# Fitting an antibody to the C-terminal end of an mRNA interferase

The site on this mRNA interferase mixes two kinds of chemistry. Its last helix carries leucine and isoleucine beside glutamate and lysine, and the chain ends in a tyrosine. A binder has to cover nonpolar surface while leaving nearby charges and backbone groups with either water or a polar partner.

Target sequence: MKKGDVYEVFLDPTLGSEQSGRRPAVIISGDLANTNLNTVIVVPFTTKLKKYHNNLILNPNKKNGLSKKSEAMPIHIRSLAKERLKVKIGTLTVSEMNKIIDGLEKIIKY

Starting antibody Fv: VH: QVQLVQSGAEVKKPGASVKVSCKASGYTGGHLVYHWVRQAPGQGLEWMGRILWVISLIKYAPRLQDRVTMTRDTSTSTVYMELSSLRSEDTAVYYCARHHILHPEKGDVWGQGTTVTVSS VL: DVVMTQSPLSLPVTLGQPASISCKSSQSFDSEYDLELFNWFQQRPGQSPRRLIYKVSNRLSGVPDRFSGSGSGTDFTLKISRVEAEDVGVYYCMQALENPDTFGQGTRLEIK

Folding the sequences together gives this model.
Amino acid sequence: MKKGDVYEVFLDPTLGSEQSGRRPAVIISGDLANTNLNTVIVVPFTTKLKKYHNNLILNPNKKNGLSKKSEAMPIHIRSLAKERLKVKIGTLTVSEMNKIIDGLEKIIKY
Amino acid sequence: QVQLVQSGAEVKKPGASVKVSCKASGYTGGHLVYHWVRQAPGQGLEWMGRILWVISLIKYAPRLQDRVTMTRDTSTSTVYMELSSLRSEDTAVYYCARHHILHPEKGDVWGQGTTVTVSS
Amino acid sequence: DVVMTQSPLSLPVTLGQPASISCKSSQSFDSEYDLELFNWFQQRPGQSPRRLIYKVSNRLSGVPDRFSGSGSGTDFTLKISRVEAEDVGVYYCMQALENPDTFGQGTRLEIK
């Protein structure tokens, strides 16, 4: 499991307003933590496009492994047990990862 | 409810360092952002930086970035701000504050402030 | 840095009368997204600051409806329709548009 990897993940059970269900998510945690911890930090995708300002929207392709046009949702960032990451389906580019981090920085502002 | 409790007042000499703690006494979920803000005596507010709790994603004010370090300890629900190479103009009350990125309408929680006095 | 300029810096007001505080930004808030990055804070005597208004005009939970915010571009206003004794304190506008986040100089509201 490496930074930039896209996995099919199980988000259930959830608490409160957390995104639920089986869906793609990208690992954004660093590889040192990914190797040494039982958890990884992920940003999930949704196919119900919200089109929030600065969110990365991707068309499916061979590299990313997505099945439908999807929006990365930094607002739903989660720490997940590695057991919840089932199948690696692809990877994101460095540029795509940078867009996700930039979007996260905007939503954490006052 | 949730409170942010900061470490006690400090008196320091120029050139020293200070590390202020800010401990949450309630829920500390992954969608929390902590800010550090200081206020010199009789002056306004100066933003120092922020840290996203879940991944330690940090942004510093450029004027301070060479002297300030923000960290967090998930096991104690505590964030820290360390300011090095102290000068007399660093004399201020230092506040931590936090807000939830999914619930902006609920506002923020502020610590009580920590007075740091830098005197020769 | 984005400079936030408040006026007046001192605002003596008779109880029950309206108050108005202006904040001007050195950078324009041009989009709806930019406007989400404008806030008002209150600091009562001897207390920590608190956020009053987010996204230019939205009151936080527990803020009385006598407080209202408005503005766009570079010009923003905080109004108090009828000042009460508990409103004494310093009011700050704040931008998160560009790093670093910056506050206005503060407007001290006092009862005369």

HC and LC mark the antibody's heavy and light chains, each numbered sequentially. Every candidate is made from the reference, the best design so far, and compared with it. All structures and shifts in binding come from computation, and none has been checked by experiment.

## Around the target's terminal residues

Candidate 1, HC H35M/R50Y/A97W, is predicted to weaken binding greatly. In the starting design, HC H35 lies against target Y110, HC R50 rests on target I108, and HC A97 only grazes Y110. The variant has no reliable bound structure, so its contacts are unknown. A tryptophan in place of alanine may crowd the terminal tyrosine, but the mutations cannot be judged separately.

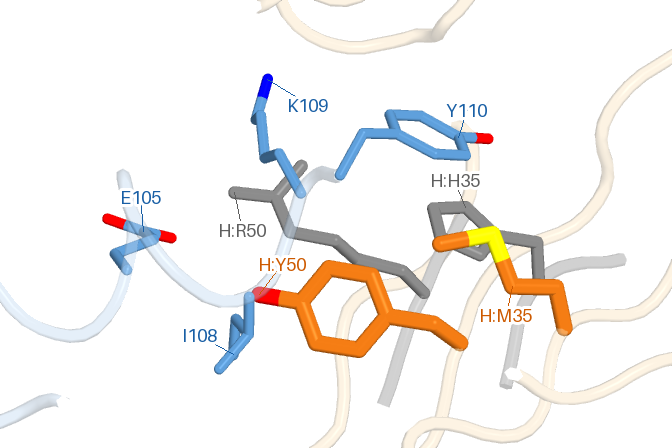
HC R50Y and H35M, with old side chains in gray, new ones in orange, and target E105, I108, K109 and Y110 in blue. Here and below, any dashes link polar atoms that lie close in one sampled model; the discussion ignores those that don't recur across predictions.

Candidate 2, LC L37Y, is predicted to strengthen binding. The leucine in CDR-L1 lies against target K109. Tyrosine keeps that contact and adds a hydrogen bond to the backbone of target K106. The gain plausibly comes from a side chain that can both cover the lysine's hydrocarbon stem and reach a polar backbone group. This candidate becomes the reference.

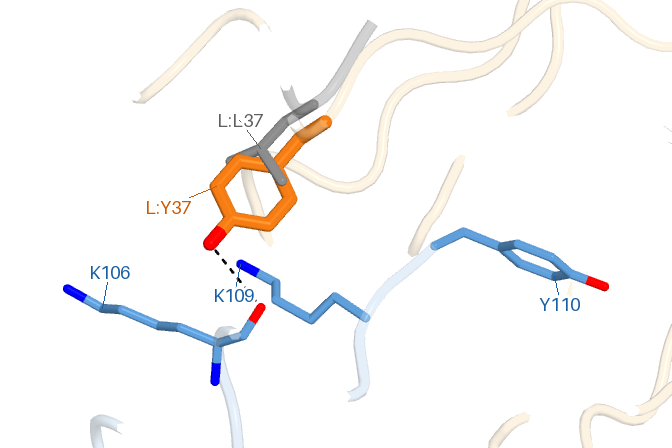
LC L37Y beside target K106, K109 and Y110.

## The flanks at CDR-H1 and CDR-L1

Candidate 3 pairs HC G30D with LC Y33E and is more likely to bind, by the model. The glycine has no lasting contact, whereas HC D30 meets target R78 and S79 and hydrogen-bonds to the S79 backbone. LC E33 keeps the tyrosine's contact with target H53, adding a hydrogen bond to target N54 and a salt bridge to target K106. Each acid lands near a basic residue, so either could account for the gain. Both join LC Y37 in the reference.

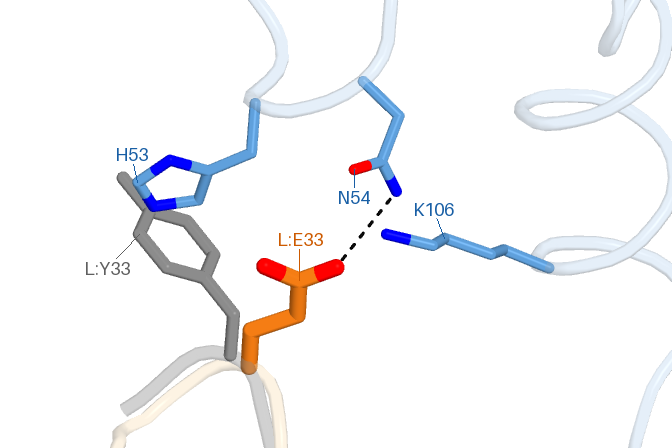
LC Y33E with target H53, N54 and K106.

## The helix face and the tyrosine pocket

With HC D30L/L57I, candidate 4 is predicted to bind much more weakly. Leucine at HC 30 has no polar side-chain group and loses the contacts with target R78 and S79. HC L57 spans target L104, E105 and I108, but isoleucine, which branches closer to the backbone, reaches only L104. HC V54 also loses touch with target I41. Either mutation could be responsible, and neither is kept.

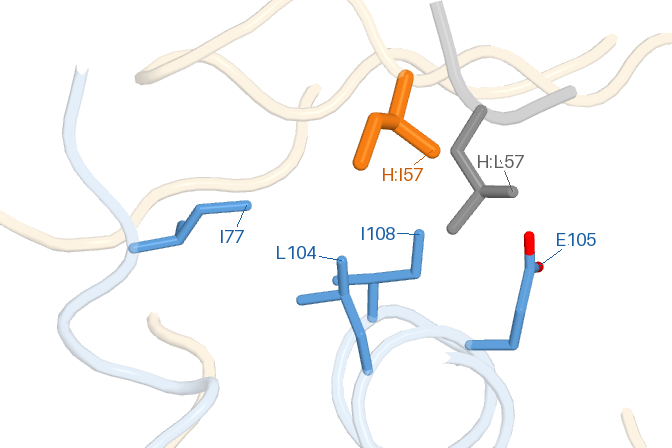
HC L57I with target I77, L104, E105 and I108.

Candidate 5 combines HC V33F/H35Y with LC M94V, and the model makes it far less likely to bind. In the reference, HC V33 touches target I108, while HC H35 and LC M94 line the pocket for target Y110. No dependable complex emerges for the variant. The larger rings may overfill the space, and the shorter valine may withdraw support from Y110.

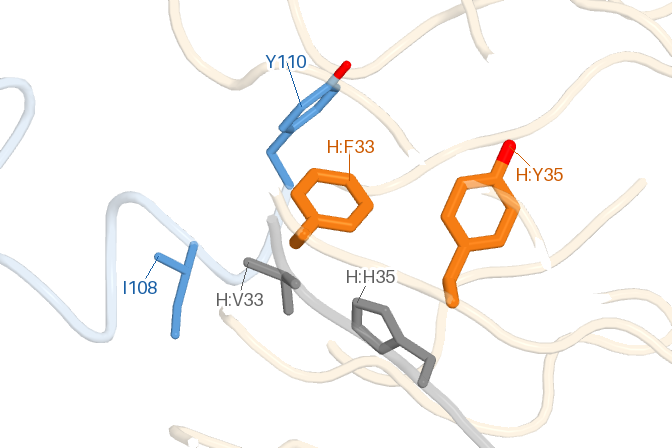
HC V33F/H35Y near target I108 and Y110.

Candidate 6, HC L57I with LC A96L, is predicted to weaken binding sharply. LC A96 sits against target K109 and Y110, and its backbone hydrogen-bonds to K109. A leucine might obstruct that close approach, although the modelled complex is too uncertain to show it. The candidate also replaces the helix-spanning HC L57, as candidate 4 does, which casts suspicion on L57I without isolating it.

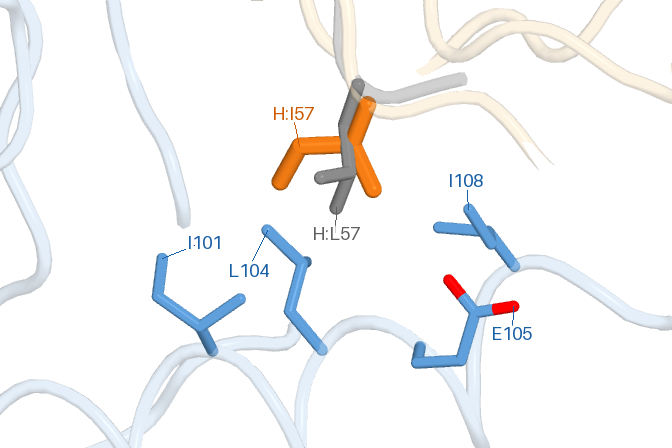
HC L57I facing target I101, L104, E105 and I108.

## CDR-H3 and the CDR-L1 rim

Candidate 7, HC I101Y with LC E36S/Y37K, leaves predicted binding about the same. HC Y101 retains contact with target I107 and I108, lies against target I75 and hydrogen-bonds to its backbone. LC K37 reproduces the tyrosine's contacts with target K109 and the K106 backbone, and LC 36 skims target Y110 before and after.

Elsewhere, HC D30 gains a hydrogen bond to target S79 and HC L57 reaches target I101. However, HC R50 and LC A96 lose their packing against target K109, and LC E33 loses its salt bridge. These changes may cancel, and the reference stands.

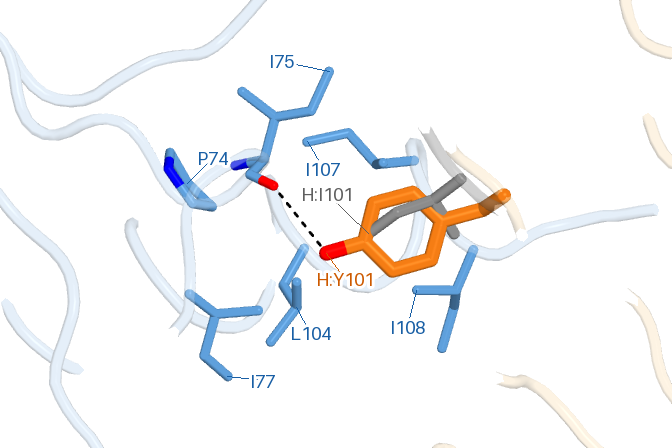
HC I101Y among target P74, I75, I77, L104, I107 and I108.

Candidate 8, LC E33S, is about as likely to bind as the reference, by the model. Serine gives up the glutamate's contacts with target H53, N54 and K106, while HC H31 picks up target E18. A salt bridge at the rim may be worth little, because both charges must shed water to form it. The result hints that HC G30D matters more in candidate 3. The serine is not carried forward.

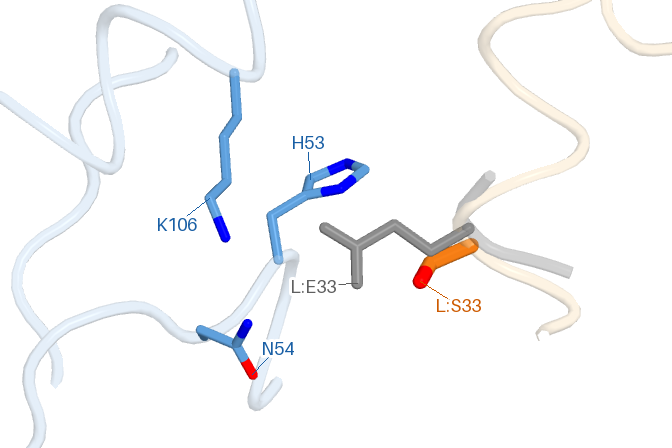
LC E33S with target H53, N54 and K106.

Candidate 9, LC D34E, makes no appreciable difference to predicted binding. Neither acid holds a steady contact with the target, so the extra methylene has little to act on. The salt bridge from LC E33 to target K106 again disappears without evident cost. The reference is unchanged.

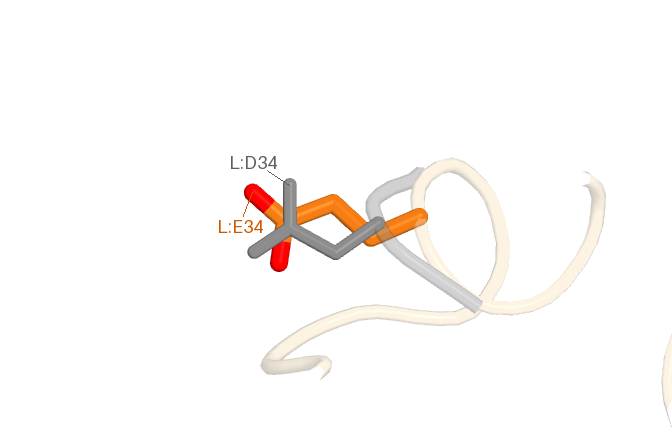
LC D34E, with no target residue close enough to be drawn.

## CDR-H2 and its neighbors across the site

Candidate 10, HC L57R, is predicted to weaken binding severely. Arginine forms a salt bridge with target E105 but gives up the leucine's contacts with target L104 and I108. HC R50 also loses target K109, and LC E33 loses its salt bridge. Because this mutation comes alone, the effect belongs to HC 57. The likely reason is that a charge pair cannot replace a well-fitted nonpolar cover for the helix, which also agrees with the reduced reach of isoleucine. Leucine stays.

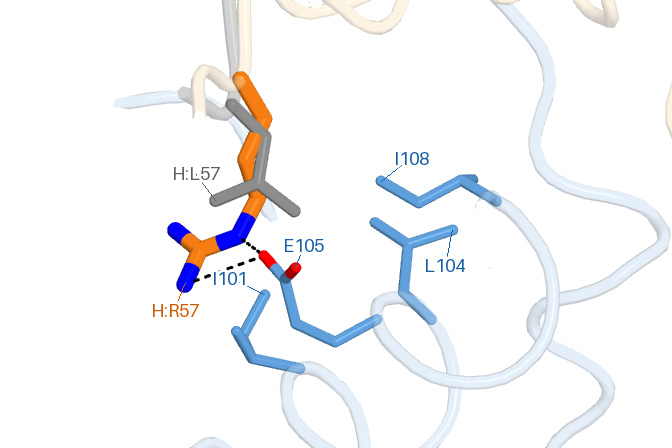
HC L57R beside target I101, L104, E105 and I108.

Candidate 11 carries HC L57V/L102I and LC N39F, and is much less likely to bind, by the model. In the reference, HC L57 covers the helix, HC L102 touches target I75, and LC N39 hydrogen-bonds to the backbone of target Y110. The variant cannot be placed reliably, so only chemistry offers clues: valine is shorter than leucine, and phenylalanine cannot supply the asparagine's hydrogen bond.

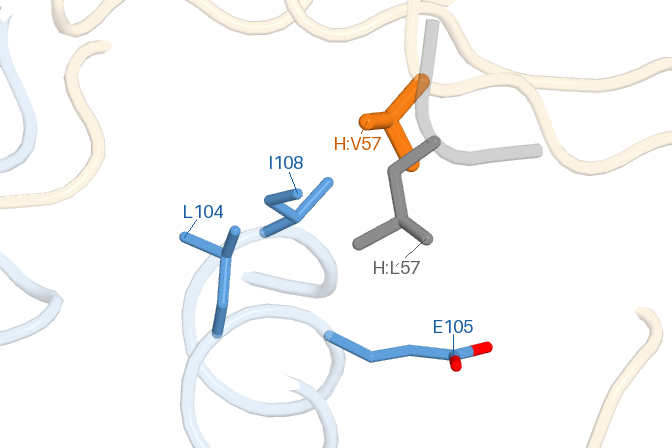
HC L57V with target L104, E105 and I108.

For candidate 12, HC V54I/I55L with LC A96I, the prediction is far weaker binding. HC I54 keeps target I41 and I77 and extends to R78 and S79, just where HC D30 loses its packing. HC L55 keeps target I41 and trades I77 for I28. LC I96 preserves the alanine's contacts, while HC R50 loses a salt bridge to target E105. The larger residue at HC 54 may displace its neighbor, though strain from the other mutations is also possible.

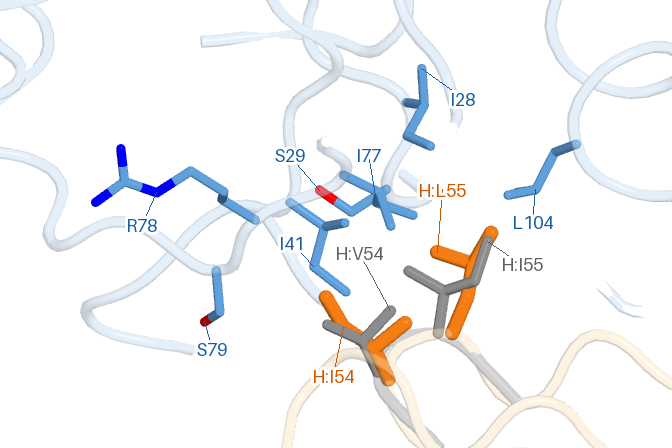
HC V54I/I55L among target I28, S29, I41, I77, R78, S79 and L104.

Candidate 13, HC L52R with LC E36R, is predicted to weaken binding by a wide margin. HC L52 rests on target L104 and I108, whereas LC E36 hardly reaches target Y110. There is no trustworthy structure for the variant, but forcing a charge onto the nonpolar helix face is a plausible cause. Candidate 3 remains the reference.

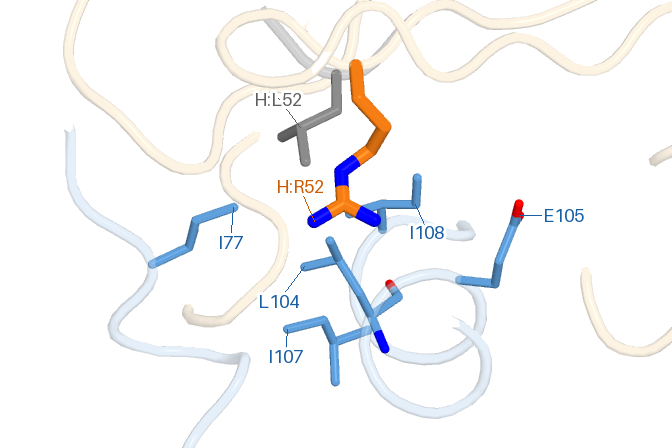
HC L52R, laid onto the earlier design's pose, with target I77, L104, E105, I107 and I108.

## The base of CDR-H3 and the light-chain edge

Candidate 14, HC H99L with LC E36S, leaves predicted binding essentially level. Leucine lies against target Y110 as histidine does, and serine, like glutamate, only brushes it. This wall of the pocket seems to need contact more than a particular ring. Neither mutation is adopted.

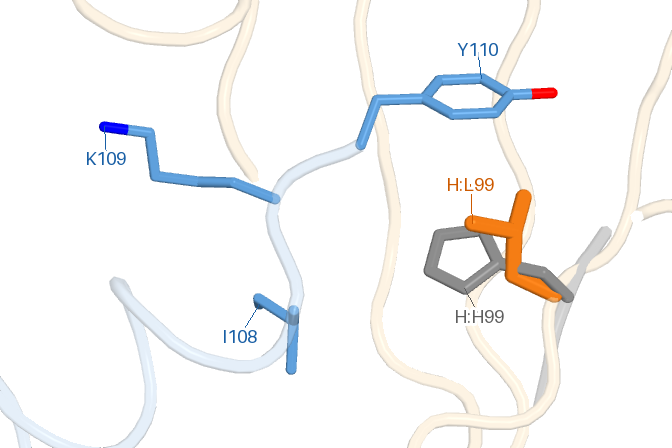
HC H99L beside target I108, K109 and Y110.

Candidate 15, HC H100N with LC E33Y/E36R, is predicted to strengthen binding. LC R36 hydrogen-bonds to the backbone of target K106, where the glutamate merely grazes Y110. LC 33 returns to tyrosine, keeping target H53 but losing the polar links to N54 and K106. HC 100 has no steady target contact in either form, and HC D30 now lies near the like charge of target E18.

The arginine's bond is the most visible gain, and backbone carbonyls at a helix's C-terminal end generally suit a positive donor, but its share is not isolated. Its presence here does point to HC L52R as the likelier problem in candidate 13. Candidate 15 becomes the reference.

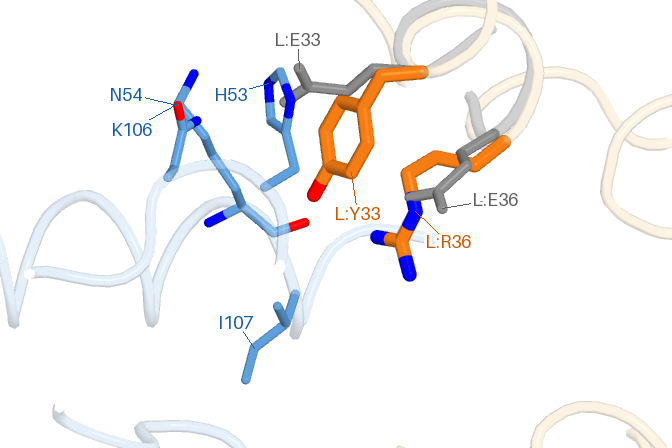
LC E33Y/E36R with target H53, N54, K106 and I107.

## The whole interface

Candidate 15 is the best design overall and is predicted to bind far more strongly than the start. It differs from the start by HC G30D/H100N and LC E36R/L37Y.

Final sequence: VH: QVQLVQSGAEVKKPGASVKVSCKASGYTGDHLVYHWVRQAPGQGLEWMGRILWVISLIKYAPRLQDRVTMTRDTSTSTVYMELSSLRSEDTAVYYCARHNILHPEKGDVWGQGTTVTVSS VL: DVVMTQSPLSLPVTLGQPASISCKSSQSFDSEYDLRYFNWFQQRPGQSPRRLIYKVSNRLSGVPDRFSGSGSGTDFTLKISRVEAEDVGVYYCMQALENPDTFGQGTRLEIK

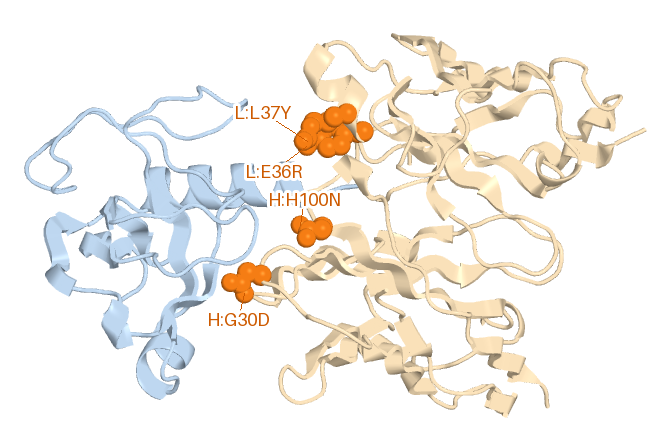
The final complex, with the target in pale blue, the binder in pale orange, and side chains that differ from the start as orange spheres.

The predictions favor a closely fitted nonpolar center. HC L52 and L57 cover target L104 and I108, supported by HC V33 and I101, while HC V54 and I55 cover the patch around target I41. Leucine at HC 57 has the most direct evidence. Around target Y110, the favored designs retain HC H35 and D108, LC F41, R51 and M94, a small alanine at LC 96, and the hydrogen-bonding LC N39. HC 99 accepts either histidine or leucine.

At the edges, the predictions favor side chains that hydrogen-bond to the target's backbone: aspartate at HC 30 for S79, and tyrosine at LC 37 and arginine at LC 36 for K106. Of these, only the tyrosine is tested alone. LC 33 and 34 appear more tolerant, and a salt bridge to target K106 seems dispensable. By the model, the changes to avoid are charged or beta-branched replacements for the leucines on the helix, added bulk around the terminal tyrosine, and new contacts made at a neighbor's expense.